Client: The target is a DUF6678 family protein from Mesoflavibacter, possibly just one domain of it.

Target sequence: MIQKKVVETLVDIINEFKCDVRLHWDCDTKIEVSQWDKWAIIPSDSYLELPSVGPVNISSCKVLEIKTKKTIVIGRLIEPKVIDYSEEIKELLFSNGIDFDFFNSIIKVKIH

Starting nanobody, numbered sequentially along the chain: EVQLVESGGGLVQAGGSLRLSCVASGIDVGKRLLAWYRQPPGNERDWVATIFKKFTGYADSVKGRFTVSRDNAKNTLYLQMNSLEPEDTATYYCWDRDRKIWGQGTLVTVSS

Here is the predicted structure of the unmutated complex.
């Protein structure tokens, strides 16, 4: 199933670049939306897990959002450091044949 | 000053193998998104492969036959080309995303 490989690639990106992540998934008759979380894992072949939601069956996952830009507060007298991996992540998704939408430093990938 | 120098091209029989090198100066190969492109005679440049951090991606036409890699100690990008076909005949270029610069290219000719 190609959606599993897509999720695996996205989890690798999230953890390598330390991106904030948010999941939309089917829960009974409603689409639920997670909080922004700091990591994601694949605890088994069929599941995606975020801290705020626990494991969710990949077949129920609809959209994964990834923030490609981080602001790091250094101190009160120093301008915050901004790390922006938007262009790198977009090119990695393209290179792996993964379609996405990009707006305001957020990548959205349909899982389905 | 950023400079990329490709080498390793030549004439090879169909089914053969060849390894291309791209020696970089002025950048750290390990910290850059780098790619290989190729330009068949009389045609436009086509994307071949991309590498950034632990991630790689390949054009469908080369997937399974070509491998992109790098040696950070030698500041060198490689393209291992196996099971070469006459349609792989092209000038091969390495490319640095940040500076949007190309090397001068190395010609690969695959005879039937």
């Amino acid at each position: 199933m190609i959606q599993k490989k897509v999720v695996e690639t996205l989890v690798d990106i999230i953890n390598e670049f330390k991106c904030d992540v948010r999941l939309h998934w089917d829960c009974d008759t409603k689409i639920e939306v997670s909080q922004w979380d700091k990591w994601a894992i694949i605890p088994s072949d069929s599941y995606l897990e975020l801290p705020s939601v626990g494991p969710v069956n990949i077949s129920s996952c609809k959209v994964l959002e990834i923030k490609t830009k981080k602001t790091i507060v250094i101190g009160r007298l120093i301008e915050p450091k901004v790390i922006d991996y938007s262009e790198e992540i977009k090119e990695l998704l393209f290179s792996n044949g993964i379609d996405f939408d990009f707006f305001n430093s957020i990548i959205k990938v349909k899982i389905h | 000053e950023v400079q990329l120098v490709e080498s390793g091209g030549g004439l090879v029989q169909a089914g053969g193998s060849l390894r291309l090198s791209c020696v970089a100066s002025g950048i750290d190969v390990g910290k850059r998104l780098l790619a290989w492109y190729r330009q068949p005679p009389g045609n436009e440049r086509d994307w071949v492969a991309t590498i950034f951090k632990k991630f790689t991606g390949y054009a469908d036409s080369v997937k399974g036959r070509f491998t992109v890699s790098r040696d950070n100690a030698k500041n060198t990008l490689y393209l291992q080309m196996n099971s070469l076909e006459p349609e792989d005949t092209a000038t091969y270029y390495c490319w640095d995303r940040d500076r949007k610069i190309w090397g001068q290219g190395t010609l690969v000719t695959v005879s039937s």

Consultant: The structures and all effects on binding are computational predictions, not measurements.

Client: What does K54Y do, in the binder's CDR2?

Consultant: It is predicted to weaken binding greatly. The binder's Lys54 only grazes the target's Asp12 and Glu16, and with tyrosine there is no reliable placement for the nanobody. Even with so little contact, a positive charge may be valuable near those acidic side chains.

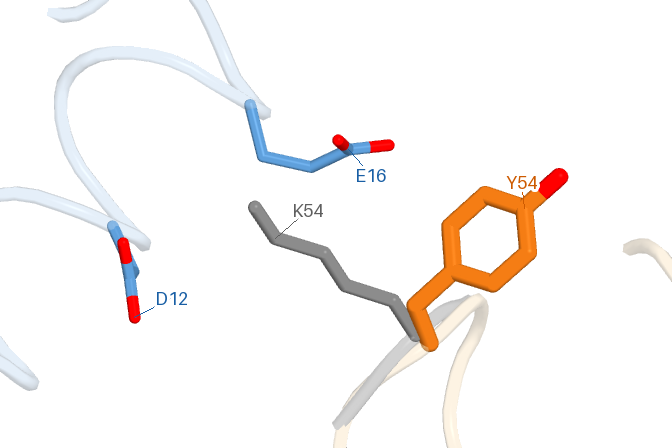
K54Y beside the target's Asp12 and Glu16, overlaid on the earlier pose, with the old side chain gray, the new one orange and target residues blue. The close-ups each come from a single predicted structure, whose polar contacts are dashed; a bond that most other predictions lack is treated as absent in the text.

Client: How about T50H/K53F/G57Y, all in CDR2?

Consultant: That candidate ranks far lower. In the starting design, Thr50 hydrogen-bonds to the target's Ser95, Lys53 rests against its Glu16 and Phe17, and Gly57 skims its Ser95 and Asn96. With three rings introduced, the binding arrangement becomes uncertain. Crowding or the lost charge could be responsible, but no single mutation can be blamed.

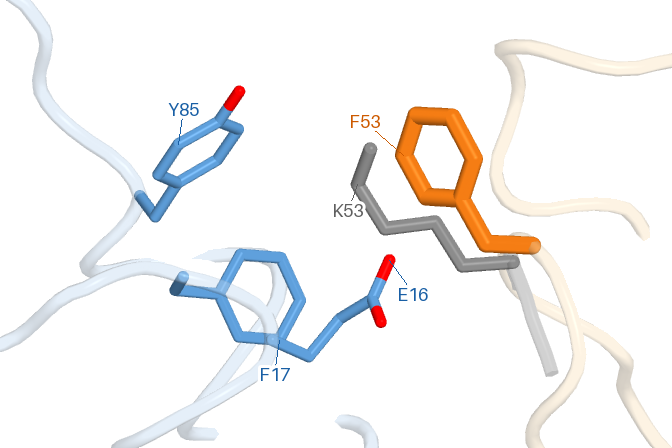
K53F overlaid on the earlier pose, with the target's Glu16, Phe17 and Tyr85.

Client: And G57A alone?

Consultant: It is predicted to bind worse. Alanine adds only a methyl group near the target's Ser95 and Asn96, yet no dependable complex emerges. There may be little room here, or the loop may need a backbone shape that glycine adopts more easily.

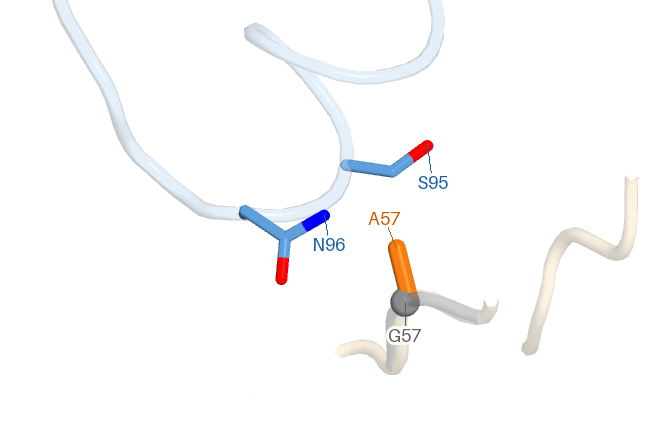
G57A overlaid on the earlier pose, near the target's Ser95 and Asn96.

Client: What happens with R97T, in CDR3?

Consultant: It ranks lower than the starting design. The binder's Arg97 forms a salt bridge with the target's Glu88 and lies against Glu91. Threonine is short and neutral, so it cannot make that bridge, which may matter in this setting. Its own contacts are unknown because the pose is uncertain.

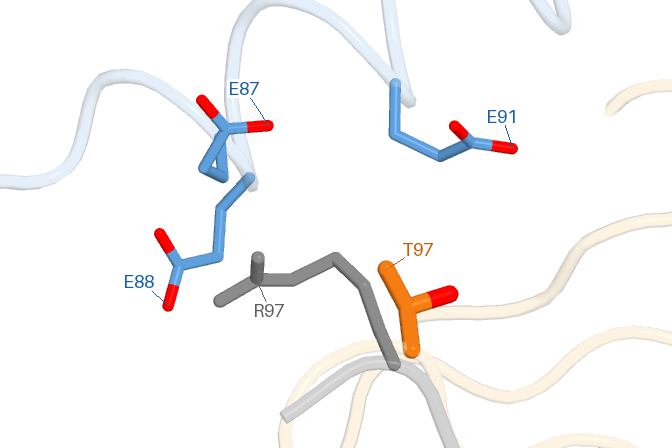
R97T with the target's Glu87, Glu88 and Glu91.

Client: What about K53I?

Consultant: The prediction is much weaker binding, with no trustworthy pose. Lysine offers a flexible carbon chain to the target's Phe17 and a positive charge near Glu16. Isoleucine, like the phenylalanine tried here, is hydrophobic and uncharged, so I suspect it suits that acidic neighbor poorly.

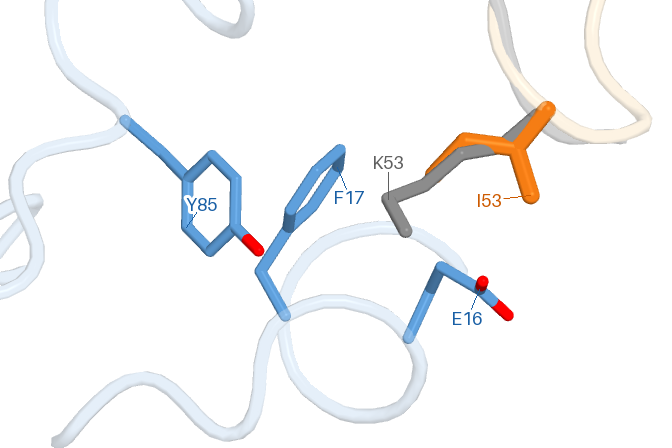
K53I overlaid on the earlier pose, with the target's Glu16, Phe17 and Tyr85.

Client: How does T56I fare, in CDR2?

Consultant: This candidate ranks lower, and its position on the target is unresolved. The binder's Thr56 hydrogen-bonds to the target's Asn96 through a backbone contact. A side-chain swap need not break that, so the contacts don't explain the drop.

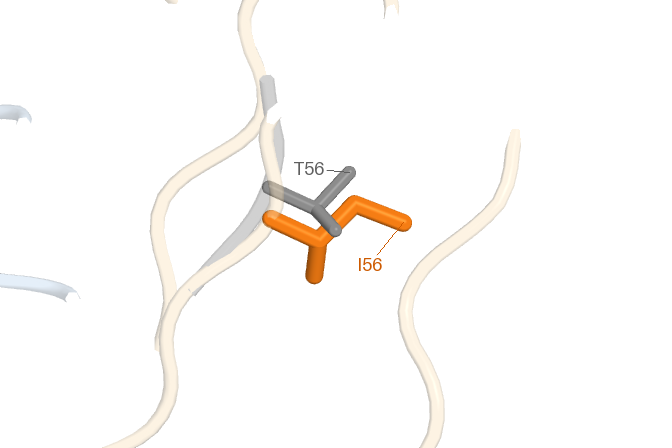
T56I, with no target residue near enough to be drawn.

Client: And D98P, in CDR3?

Consultant: It is predicted to weaken binding. The binder's Asp98 sits near the target's Glu88, where like charges should repel. Proline removes that charge, yet the complex is not placed with confidence. Perhaps its rigid ring restricts the loop while offering glutamate nothing in return.

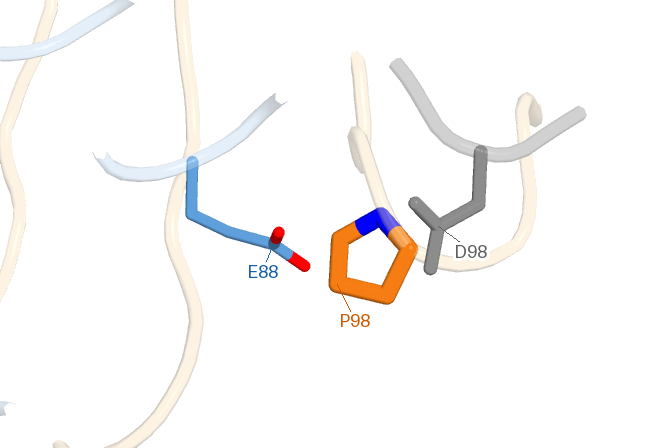
D98P beside the target's Glu88.

Client: What does T50V do?

Consultant: It is predicted to bind far worse, and the docking becomes unreliable. Valine has nearly the shape of threonine, with a methyl in place of the hydroxyl. It cannot make the side-chain hydrogen bond that the binder's Thr50 can offer the target's Ser95, which suggests the hydroxyl matters.

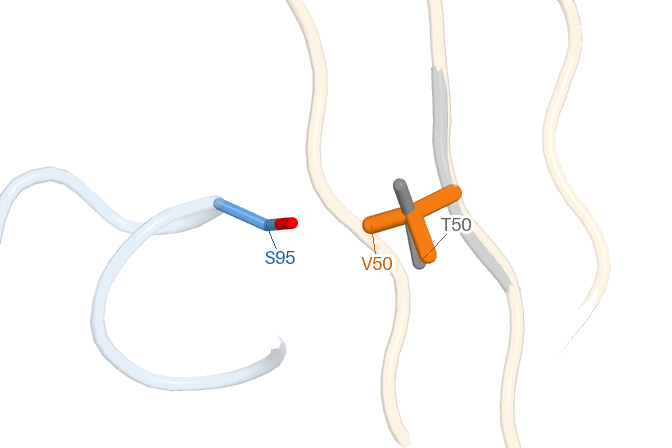
T50V overlaid on the earlier pose, beside the target's Ser95.

Client: How about F55H/G57N/R97M?

Consultant: The combination ranks far lower, with no credible pose. The binder's Phe55 lies across the target's Asp12, Ile13, Glu16, Phe17 and Leu92, a partly hydrophobic surface that may suit polar histidine less. Asparagine also replaces the glycine, and methionine gives up the salt bridge to the target's Glu88. Their effects can't be separated.

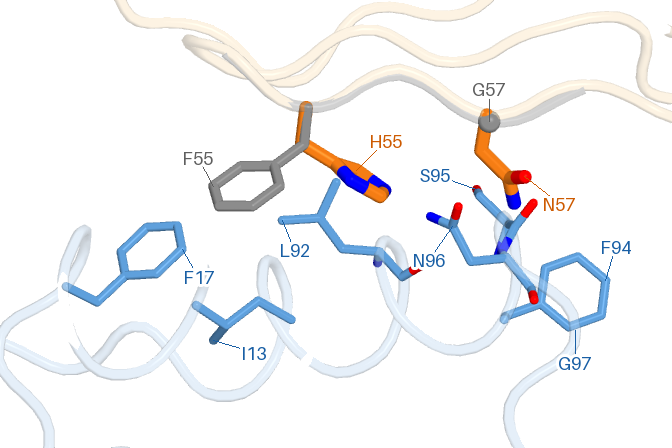
F55H and G57N overlaid on the earlier pose, with target residues including Ile13, Phe17, Leu92, Ser95 and Asn96.

Client: And G57K?

Consultant: Binding is predicted to weaken sharply. A long, charged side chain replaces the glycine next to the target's Ser95 and Asn96, and no settled arrangement results. Since alanine also ranks lower, size or backbone shape seems a likelier cause than charge alone.

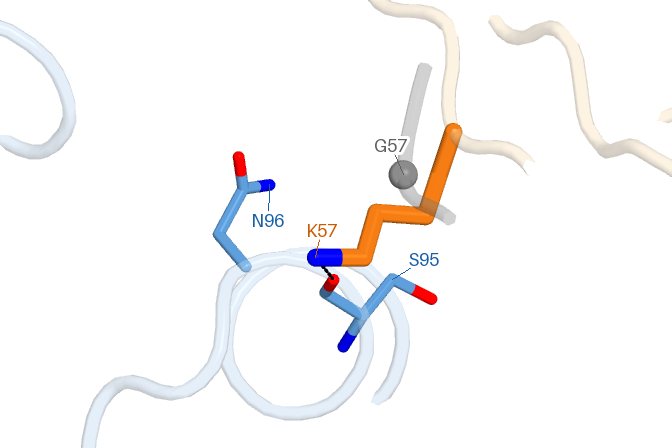
G57K near the target's Ser95 and Asn96.

Client: What about L33V/F55I/R97T, with one mutation in each CDR?

Consultant: It is predicted to strengthen binding greatly and becomes the best design so far. The binder's Val33 keeps leucine's contacts with the target's Glu88 and Glu91 and adds Leu92. Ile55 stays against the target's Asp12, Ile13 and Leu92 but leaves Glu16 and Phe17. Thr97 gives up the Glu88 salt bridge and lies against Glu87 and Glu91.

Elsewhere, the binder's Thr50 shifts its hydrogen bond from the target's Ser95 to Glu91 and rests against both, while Phe52 loses contact with the target's Glu88, and Lys53 with its Phe17. The smaller side chains may let the nanobody seat differently. R97T alone ranks lower, so the credit belongs to the combination.

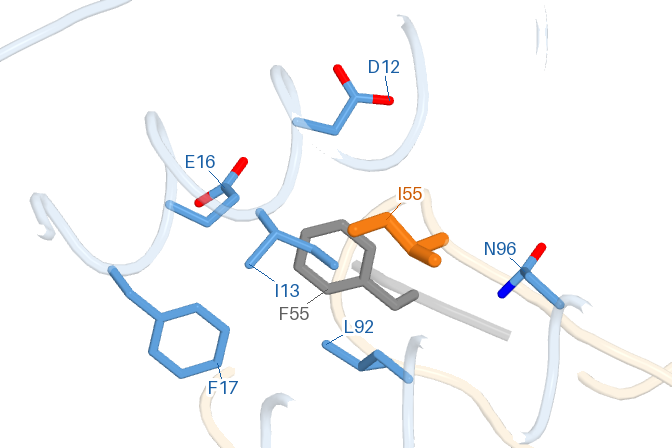
F55I with the target's Asp12, Ile13, Glu16, Phe17, Leu92 and Asn96.

Client: With those three carried forward, what does T97Y do?

Consultant: It ranks lower than the best design so far. Tyrosine gains a hydrogen bond to the target's Glu91 but loses threonine's contact with Glu87. The binder's Val33 and Thr50 also stop nestling against Glu91, and its Asp98 against Glu88. The ring may disturb its neighbors more than the new bond repays.

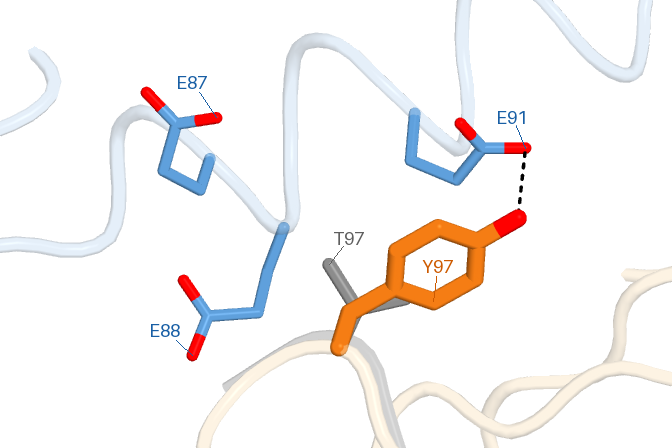
T97Y with the target's Glu87, Glu88 and Glu91.

Client: And T56I on this background?

Consultant: Here it is predicted to bind better, making it the best design so far. Threonine and isoleucine both only brush the target's Asn96, and a salt bridge from the binder's Lys100 to the target's Glu87 disappears, so the contacts don't account for the gain. The same mutation ranks lower on the starting design, so its effect depends on the surrounding sequence.

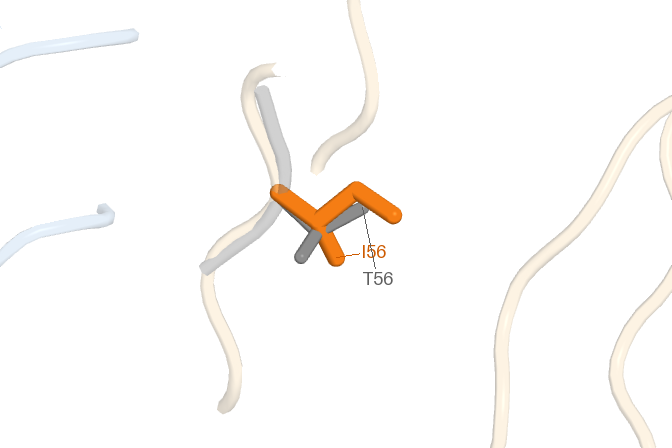
T56I, without any target residue in drawing range.

Client: Keeping Ile56, how does I55L fare?

Consultant: It is predicted to weaken binding. Leucine still meets the target's Asp12 and Leu92 but loses Ile13. The two side chains are equally large and both hydrophobic, so shape probably decides it, with isoleucine's branch near the backbone fitting this spot better.

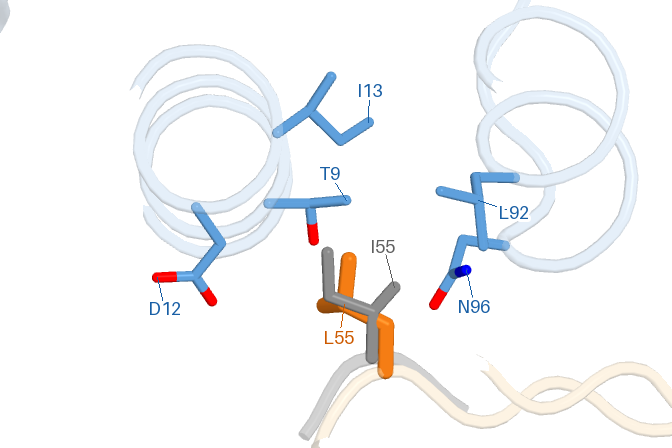
I55L with the target's Thr9, Asp12, Ile13, Leu92 and Asn96.

Client: What about I56N?

Consultant: That candidate ranks lower, so Ile56 stays. Asparagine, like isoleucine, makes only glancing contact with the target's Asn96. The difference might lie in how the loop holds its shape, but the interface gives no explanation.

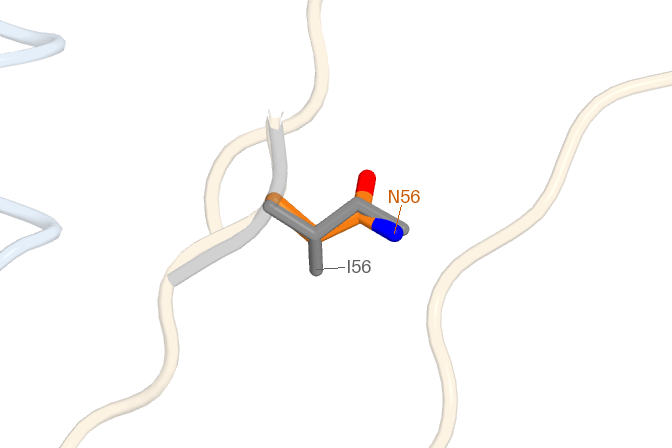
I56N, with no target residue close enough to show.

Client: And D98R?

Consultant: It is predicted to strengthen binding and is now the best design so far. Aspartate puts a negative charge near the target's Glu88, whereas arginine forms a salt bridge with it. Arginine also lies against the target's Tyr85 and Glu88 and hydrogen-bonds to the backbone of Asp84, in a strand. The binder's Thr97 gains contact with Glu88 too. Given the earlier proline result, the benefit plausibly comes from adding attraction and reach as well as removing repulsion.

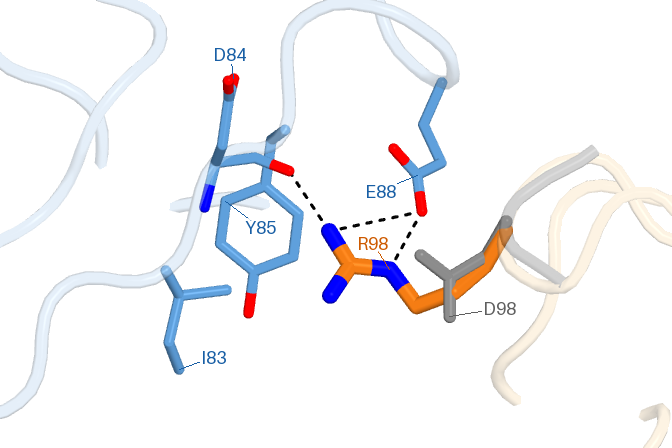
D98R with the target's Ile83, Asp84, Tyr85 and Glu88.

Client: With Arg98 in place, what does T50S do?

Consultant: It ranks about the same, and Thr50 is retained. Serine keeps the hydrogen bond and close contact with the target's Glu91 but no longer rests against Ser95. Together with the valine result on the starting design, this suggests the hydroxyl counts for more than the methyl.

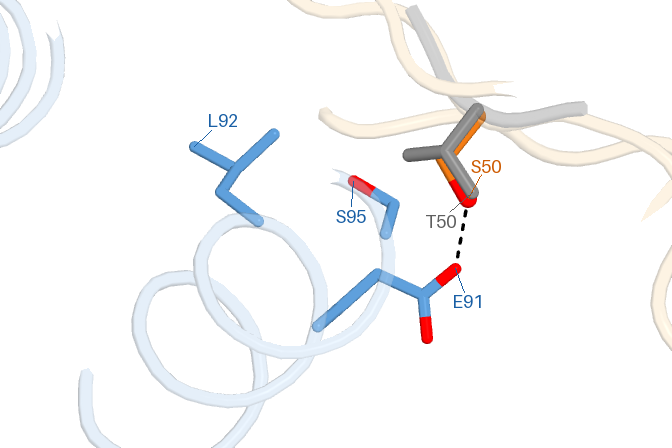
T50S with the target's Glu91, Leu92 and Ser95.

Client: How about G57I?

Consultant: It is predicted to bind far worse. Glycine's light touch on the target's Ser95 and Asn96 gives way to a bulky, branched side chain, and the pose can no longer be trusted. As with the other replacements here, limited room or backbone strain is a plausible cause.

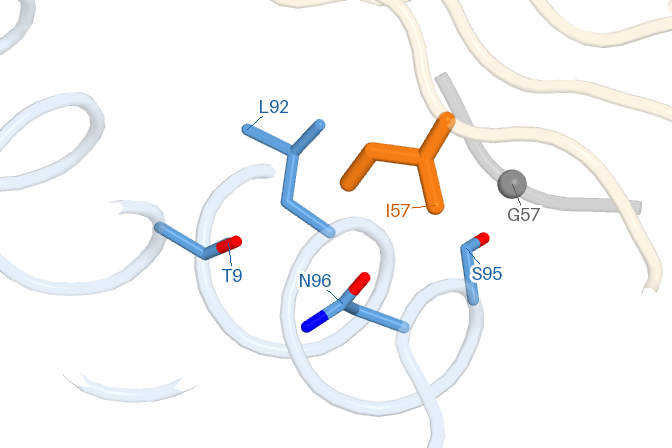
G57I with the target's Thr9, Leu92, Ser95 and Asn96.

Client: Which design is best overall?

Consultant: The one carrying L33V/F55I/T56I/R97T/D98R. It ranks far higher than the starting nanobody, and its interface is predicted with confidence.

Final sequence: EVQLVESGGGLVQAGGSLRLSCVASGIDVGKRVLAWYRQPPGNERDWVATIFKKIIGYADSVKGRFTVSRDNAKNTLYLQMNSLEPEDTATYYCWDTRRKIWGQGTLVTVSS

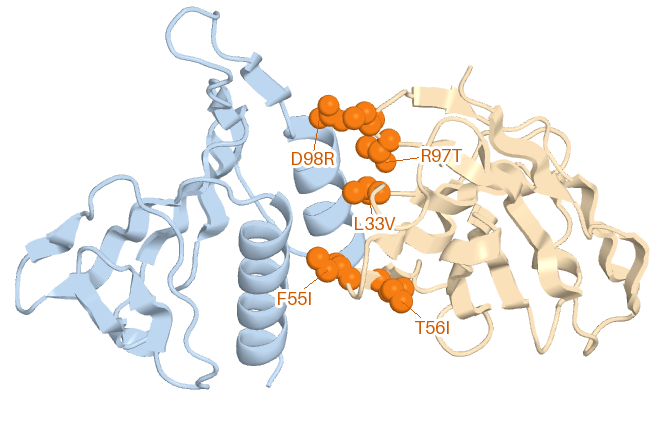
The whole final complex, with the target pale blue, the binder pale orange and the side chains that differ from the start as orange spheres.

Client: So what does this target want from a binder?

Consultant: The predictions favor hydrophobic side chains over the nonpolar parts of its helices, with positive charges facing the acidic residues around them. The binder's Ile55 covers the target's Ile13 and Leu92, and is preferred to leucine. Phe52 meets the target's Glu16, Phe17 and Leu92, Val33 its Glu88, Glu91 and Leu92, and framework Trp47 its Phe94 and Ser95, though none of these three is varied alone.

For charge, they favor the binder's Lys53, Lys54 and Arg98, which in the final model form salt bridges with the target's Glu16, Asp12 and Glu88 respectively. Binder position 50 suits a small side chain with a hydroxyl for the target's Glu91, and position 57 suits glycine. Thr97 and Ile56 are favored only in context, since each ranks lower when added alone to the starting design.

On the binder, the predictions argue against replacing Gly57, trading either CDR2 lysine for a hydrophobic residue, removing the hydroxyl at 50, putting tyrosine at 97, or having aspartate or proline at 98.